# Exploring a nanobody interface with a DUF2249 protein

The target is a DUF2249 domain-containing protein from Rhodopseudomonas.

Target sequence: MLLGMKQQQLVPSIDVRTLPRSSRHPTVFSLFDQLAPGHSLELLSDHDPRPLRYLFDVRRTASFHWDYLQAGSTVWRVRIRKLAGASDSAAAAG

Starting nanobody, numbered sequentially along the chain: QVKLEESGGGLVQAGGSLRLSCAASGRISDNDGVGWFRQTPGKERELVAAIRWRTGSGHYADSVKGRFTISRDNAKSTVYLQMNSLKPEDTAVYYCAADDDEDDDLYWGPGTQVTVSS

Here is the predicted structure of the unmutated complex.
Amino acid sequence: MLLGMKQQQLVPSIDVRTLPRSSRHPTVFSLFDQLAPGHSLELLSDHDPRPLRYLFDVRRTASFHWDYLQAGSTVWRVRIRKLAGASDSAAAAG
Amino acid sequence: QVKLEESGGGLVQAGGSLRLSCAASGRISDNDGVGWFRQTPGKERELVAAIRWRTGSGHYADSVKGRFTISRDNAKSTVYLQMNSLKPEDTAVYYCAADDDEDDDLYWGPGTQVTVSS
Repeated sequence: MLLGMKQQQLVPSIDVRTLPRSSRHPTVFSLFDQLAPGHSLELLSDHDPRPLRYLFDVRRTASFHWDYLQAGSTVWRVRIRKLAGASDSAAAAG
Repeated sequence: QVKLEESGGGLVQAGGSLRLSCAASGRISDNDGVGWFRQTPGKERELVAAIRWRTGSGHYADSVKGRFTISRDNAKSTVYLQMNSLKPEDTAVYYCAADDDEDDDLYWGPGTQVTVSS
């Protein structure tokens, strides 16, 4: 039986402004690696998280889509979606 | 610390070829990747190609697929970008960047200019 046909998808949100700087990138990658393909996370930051974007470009090449939802001077919101079919997450390798 | 230096940039006519080199003077972790990025004035850097150091598998931006090839020489700790069928739109400063486990950030080279004239 297909019980998930009308499944509400909640997008996890992480506010990196509340994290120590050394924990910000590792936490985002940990959350991303736990996503199912097609699912997304959102991050909030006090600056353009461009350094994180470049890390994704190299570490998770062709496995994500990056979408700026808000690009303000004091608040930046980004949605990161895990792509199906490009490659599986490296964190799923055991 | 990993130190990166790009070379091989220059002026070339449309349709021509260039080979960029990124020499590393230090360790690159087997779990790390190396990428080539490019930047035009007034825009952010964009990924051109990336390679996983351990496997040697390469990945490319759609705009360069079929024209550019990324490769590595582990013995020389060097990554190459072979750029064929160059277009004026490929004009940019090209940067190599290496993943560094310790800083959880990329190390960047100083960049090399590529100019493709029509």

All structures and changes in binding described here are computed predictions, untested by experiment.

## D99R/D100E

In the binder's CDR3 loop, D99 forms a salt bridge with target R59, while D100 has no steady partner. What happens when the first charge is reversed and the second side chain lengthened?

Result: The candidate is predicted to bind far worse, and the starting design remains the parent sequence. No reliable bound arrangement emerges. Arginine probably turns the attraction to target R59 into repulsion, though D100E may contribute.

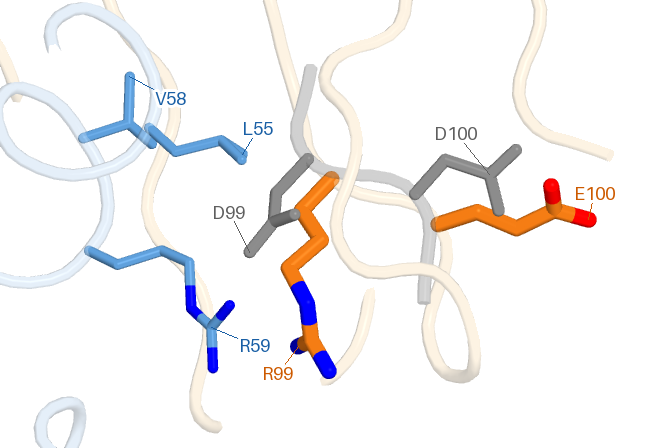
D99R/D100E near target L55, V58 and R59, with old side chains gray, new ones orange and target residues blue. Dashes in these pictures mark polar contacts in a single prediction; some don't hold up in repeat predictions, and the text doesn't count them.

## G35Y/D104S

Binder G35 in CDR1 grazes target V58. In CDR3, D104 lies against target H25, makes a backbone hydrogen bond to it and pairs with target R59. How do tyrosine and serine fare here?

Result: The pair is predicted to be highly damaging and is discarded. The binder cannot be placed with confidence. Tyrosine may crowd target V58, and serine lacks the charge for a salt bridge.

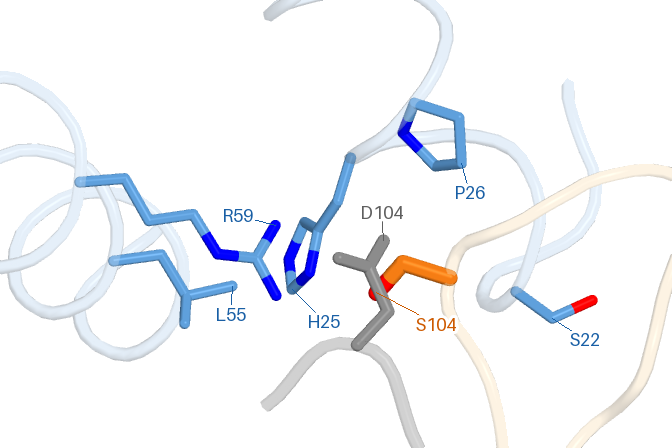
D104S beside target H25, P26 and R59.

## G33N/D104Y

Binder G33 in CDR1 only brushes target V58, while D104 engages target H25 and R59. What follows from introducing an amide and an aromatic ring?

Result: The modelled interaction gets stronger, and this candidate becomes the parent sequence. N33 rests against target V58 and hydrogen-bonds to its backbone. Y104 keeps the backbone bond to target H25 and spreads across H25, P26, F29 and R59. Binder D100 and D101 gain backbone hydrogen bonds to target R59, and binder H59 reaches target A62. Covering a ring-rich patch plausibly repays the lost salt bridge, but either replacement could drive the gain.

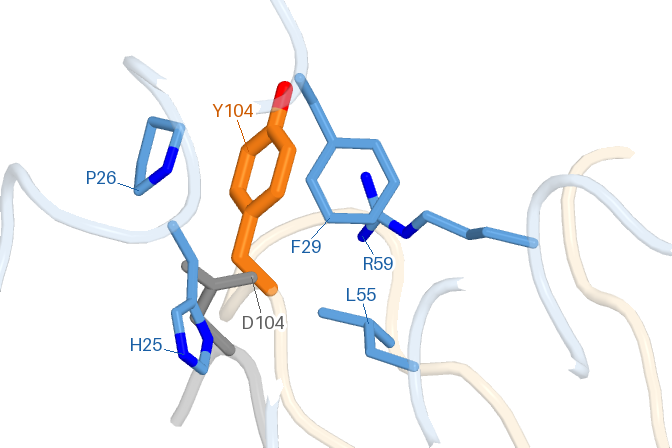
D104Y among target H25, P26, F29 and R59.

## R52H/Y104V

Binder R52 in CDR2 has only marginal contact with target R59, and Y104 covers the patch around target P26. What do two smaller side chains do?

Result: They are predicted to destabilize the complex and are not kept. H52 has no steady partner, and V104 merely skims target H25, L55 and R59. Binder D100 and D101 lose their bonds to target R59. Valine seems too short to cover the patch as tyrosine does.

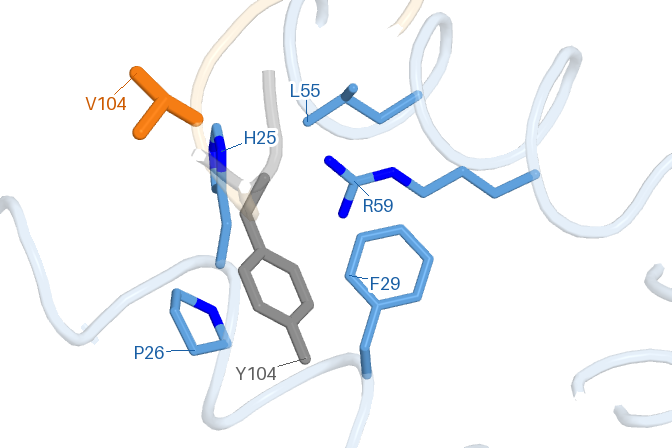
Y104V with target H25, P26, F29 and R59.

## N33P/D100E

Binder N33 hydrogen-bonds to the backbone of target V58, and D100 makes a backbone bond to target R59. How does the interface respond to proline and glutamate?

Result: The predicted effect is strongly deleterious, so the parent sequence stays. No dependable complex is obtained. Proline cannot donate a hydrogen bond and restricts the backbone, which may disturb CDR1, although D100E could also be responsible.

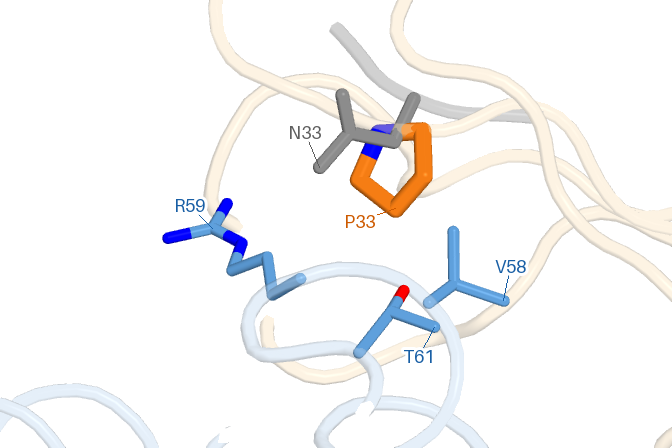
N33P laid onto the parent's pose near target V58, R59 and T61.

## R54F/D99M

Binder R54 in CDR2 has no lasting target contact. D99 touches target L55 and forms its salt bridge with target R59. What if both become hydrophobic?

Result: Predicted binding is much worse, and the candidate is dropped. F54 finds no partner. M99 still touches target L55 and R59, but the salt bridge disappears, as does the backbone bond from binder D100. As with D99R, this suggests that negative charge matters at position 99.

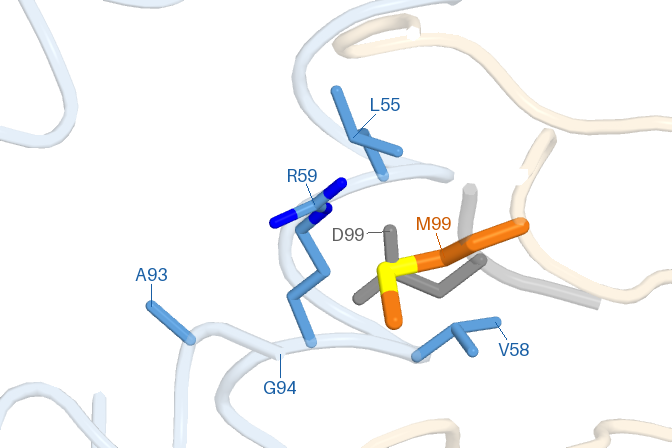
D99M beside target L55, V58 and R59.

## D101T/L106F

In CDR3, binder D101 holds target R59 through a salt bridge and a backbone hydrogen bond, while L106 nestles against target Y54, L55 and V58. How do threonine and phenylalanine compare?

Result: The modelled interaction gets weaker, leaving the parent sequence in place. T101 touches target R59 without either bond, and F106 keeps leucine's neighbours. Binder A50 gains contact with target V58, but binder R45 and D100 lose backbone bonds to target Y54 and R59, and binder H59 leaves target A62. Both lost charge and added bulk may be involved.

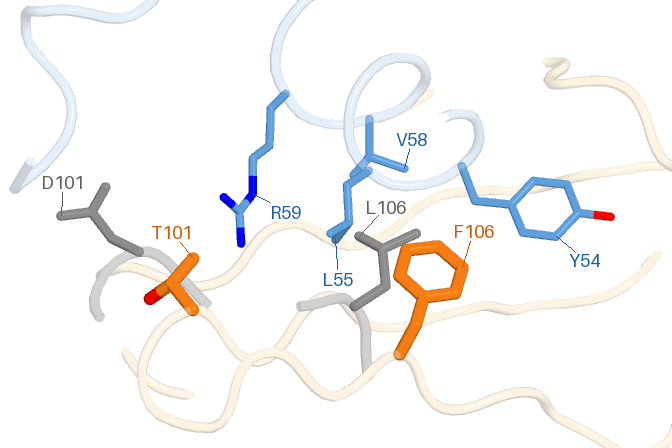
D101T/L106F with target Y54, L55, V58 and R59.

## R54Y/L106G

Binder R54 lacks a steady partner, whereas L106 meets the target helix at Y54, L55 and V58. What comes of placing a ring at one site and glycine at the other?

Result: This combination is predicted to destabilize the complex greatly and is set aside. Its binding geometry is uncertain. Removing leucine probably leaves a gap against the helix's hydrophobic face.

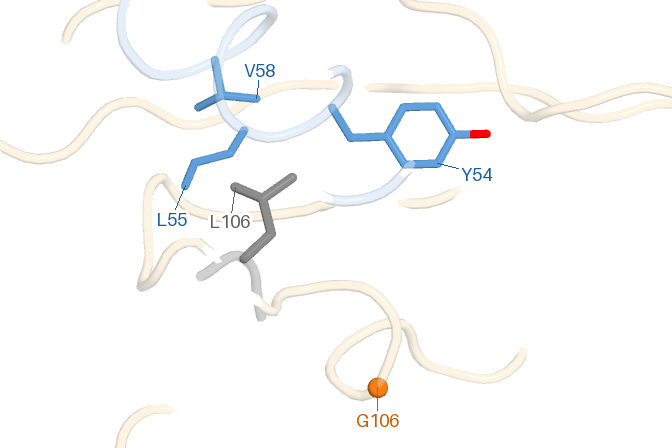
L106G overlaid on the parent's pose beside target Y54, L55 and V58.

## A50Y/Y104A

Binder A50 in CDR2 just reaches target T61, and Y104 contacts target H25, P26, F29 and R59. What if alanine and tyrosine trade places?

Result: The swap is predicted to be damaging and is not carried forward. Y50 lies against target T61 and hydrogen-bonds to it, while A104 retains only the backbone bond to target H25. Binder D103 gains a backbone bond to target R59, but D100 and D101 lose theirs, and binder H59 parts from target A62. The new contacts apparently cannot offset the losses.

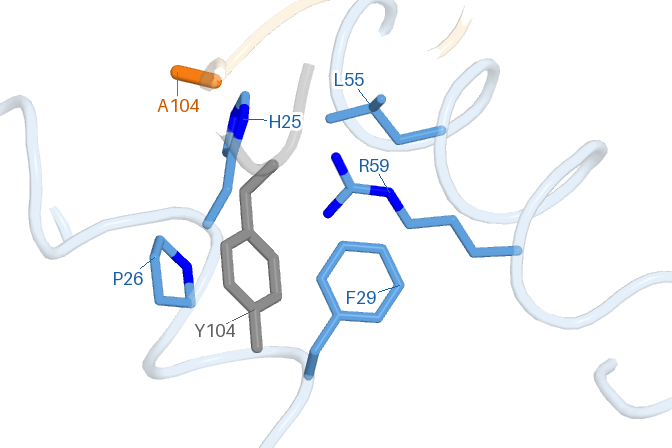
Y104A facing target H25, P26, F29 and R59.

## Y104L/L106D

Binder Y104 covers the patch around target P26, and L106 sits against target Y54, L55 and V58. How do leucine and aspartate suit these surfaces?

Result: The candidate is predicted to bind far worse and is discarded. It has no trustworthy placement. Burying aspartate against hydrophobic residues is likely costly, and leucine may cover less than tyrosine.

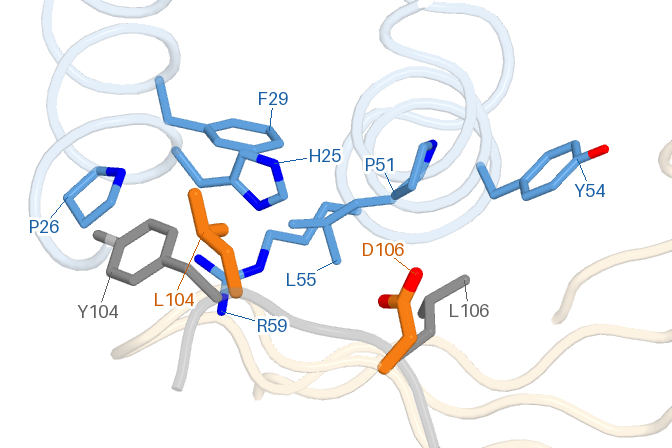
Y104L/L106D laid onto the parent's pose near target H25, F29, Y54 and L55.

## S29P/R52K

Binder S29 in CDR1 makes no steady target contact, and R52 grazes target R59. What is the effect of a proline and a different positive side chain?

Result: The pair is predicted to be advantageous and joins the parent sequence. The binder shifts on the target. P29 still has no partner, and K52 lightly touches target D88. These contacts do not explain the gain, though proline might favor a useful loop shape.

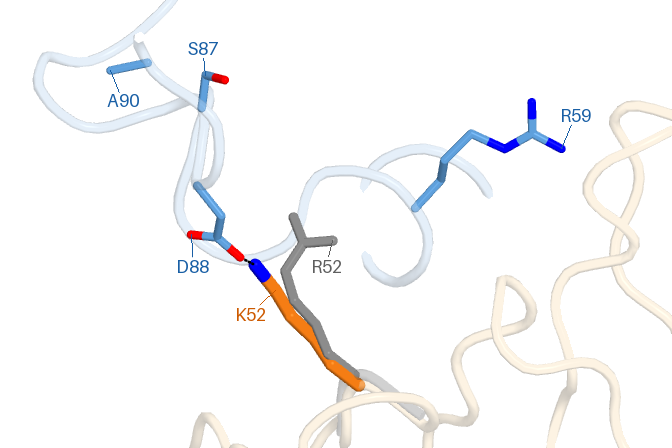
R52K near target R59 and D88.

## G35D/K52A

Binder G35 brushes target V58, and K52 is just within reach of target D88. What happens when one gains a charge and the other loses one?

Result: The modelled interaction gets much weaker, and neither replacement is kept. The bound arrangement is unresolved. As with G35Y, there may be too little room for the side chain beside target V58.

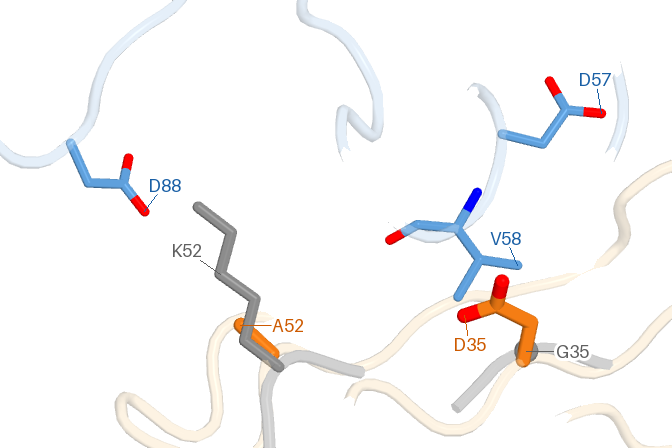
G35D/K52A overlaid on the parent's pose with target D57, V58 and D88.

## G35E/H59D

Binder G35 borders target V58, while H59 in CDR2 rests against target T61 and A62. How do acids fare at both sites?

Result: They are predicted to be severely deleterious, so the parent sequence stands. No convincing complex emerges. Crowding at position 35 is again plausible, but losing histidine's contacts could also matter.

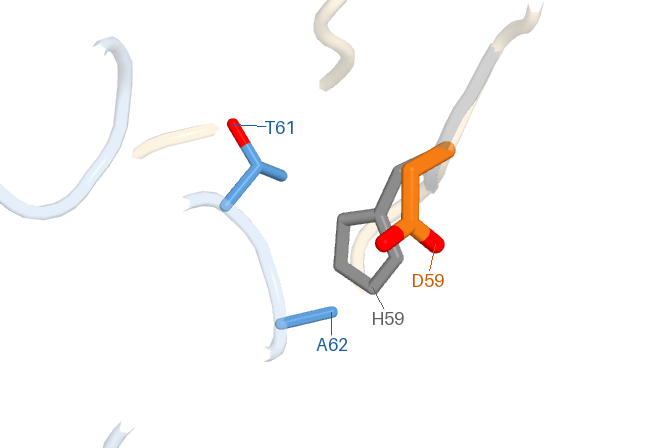
H59D laid onto the parent's pose beside target T61 and A62.

## D101M/L106R

Binder D101 pairs with target R59, and L106 contacts target Y54, L55 and V58. What if the charged site becomes hydrophobic and the hydrophobic site charged?

Result: Much worse binding is predicted, and the candidate is dropped. Its position on the target is uncertain. Methionine cannot form the salt bridge, and arginine probably puts a charge against a nonpolar surface near target R59.

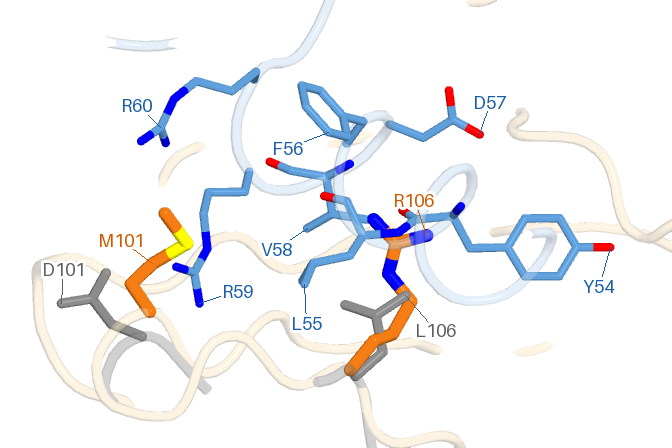
D101M/L106R overlaid on the parent's pose along target Y54, L55, V58 and R59.

## Y104R/L106I

Binder Y104 spans target H25, P26, F29 and R59, while L106 meets target Y54, L55 and V58. What do arginine and an isomer of leucine bring?

Result: They are predicted to destabilize the complex sharply and are not retained. The binder shifts, with I106 keeping the same neighbours and R104 only skimming target L55. Binder D101 loses its bonds to target R59, and binder R45 its backbone bond to target Y54. Lost aromatic contact and repulsion from target R59 are likely causes.

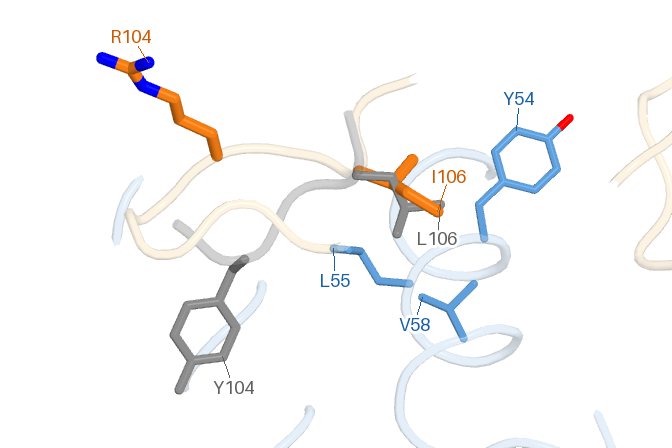
Y104R/L106I near target Y54, L55 and V58, with the old binder laid onto the new pose.

## N33Y/L106F

Binder N33 bonds to the backbone of target V58, a residue that L106 also touches along with target Y54 and L55. How does this region respond to two aromatic rings?

Result: The modelled interaction becomes far weaker, and the parent sequence is unchanged. In a shifted pose, Y33 touches target V58 and R59 without the hydrogen bond, while F106 keeps leucine's partners. Binder E44 gains a salt bridge to target R53, and binder A50 meets target V58. Binder R45, H59 and D100 lose the same contacts as with D101T/L106F, hinting that phenylalanine alters the fit.

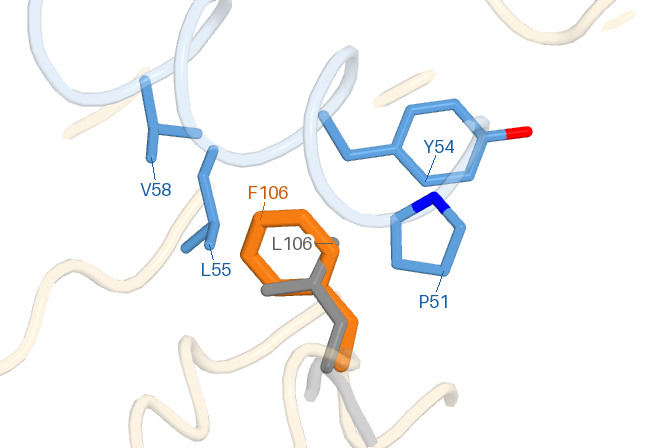
L106F beside target Y54, L55 and V58, with the old binder laid onto the new pose.

## The final design

The best design carries S29P/G33N/R52K/D104Y and is predicted to bind far better than the start, with a confidently modelled interface.

Final sequence: QVKLEESGGGLVQAGGSLRLSCAASGRIPDNDNVGWFRQTPGKERELVAAIKWRTGSGHYADSVKGRFTISRDNAKSTVYLQMNSLKPEDTAVYYCAADDDEDYDLYWGPGTQVTVSS

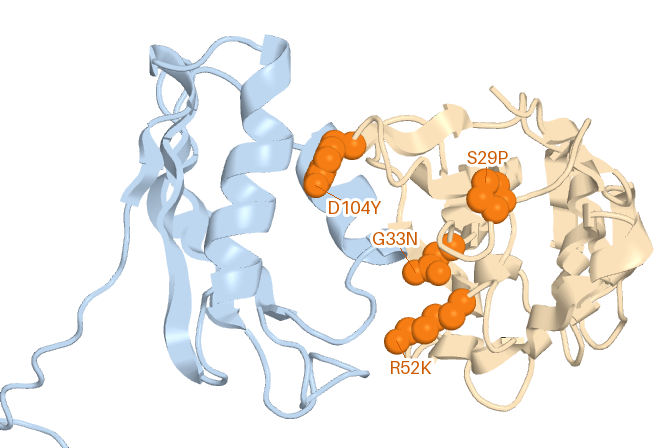
The final complex, with the target pale blue, the binder pale orange and side chains that differ from the start as orange spheres.

## What this target wants

The predictions favor hydrophobic cover for the target helix around Y54, L55 and V58, supplied by binder L106 with framework F37 and W108. Around it, binder N33 and R45 hydrogen-bond to target V58 and Y54, binder E44 pairs with target R50, binder L47 meets target D57, and binder H59 touches target T61 and A62. The framework positions were never varied.

They also favor an acidic CDR3 around target R59, with salt bridges from binder D99 and D101 and backbone bonds from D100 and D101. Tyrosine at binder position 104 appears to suit the patch formed by target H25, P26 and F29.

Candidates are predicted to bind worse when they remove the acid at binder position 99 or 101, replace N33, Y104 or L106, or put a bulky or acidic residue at G35. Because every candidate changes two positions, each single-site preference remains an inference.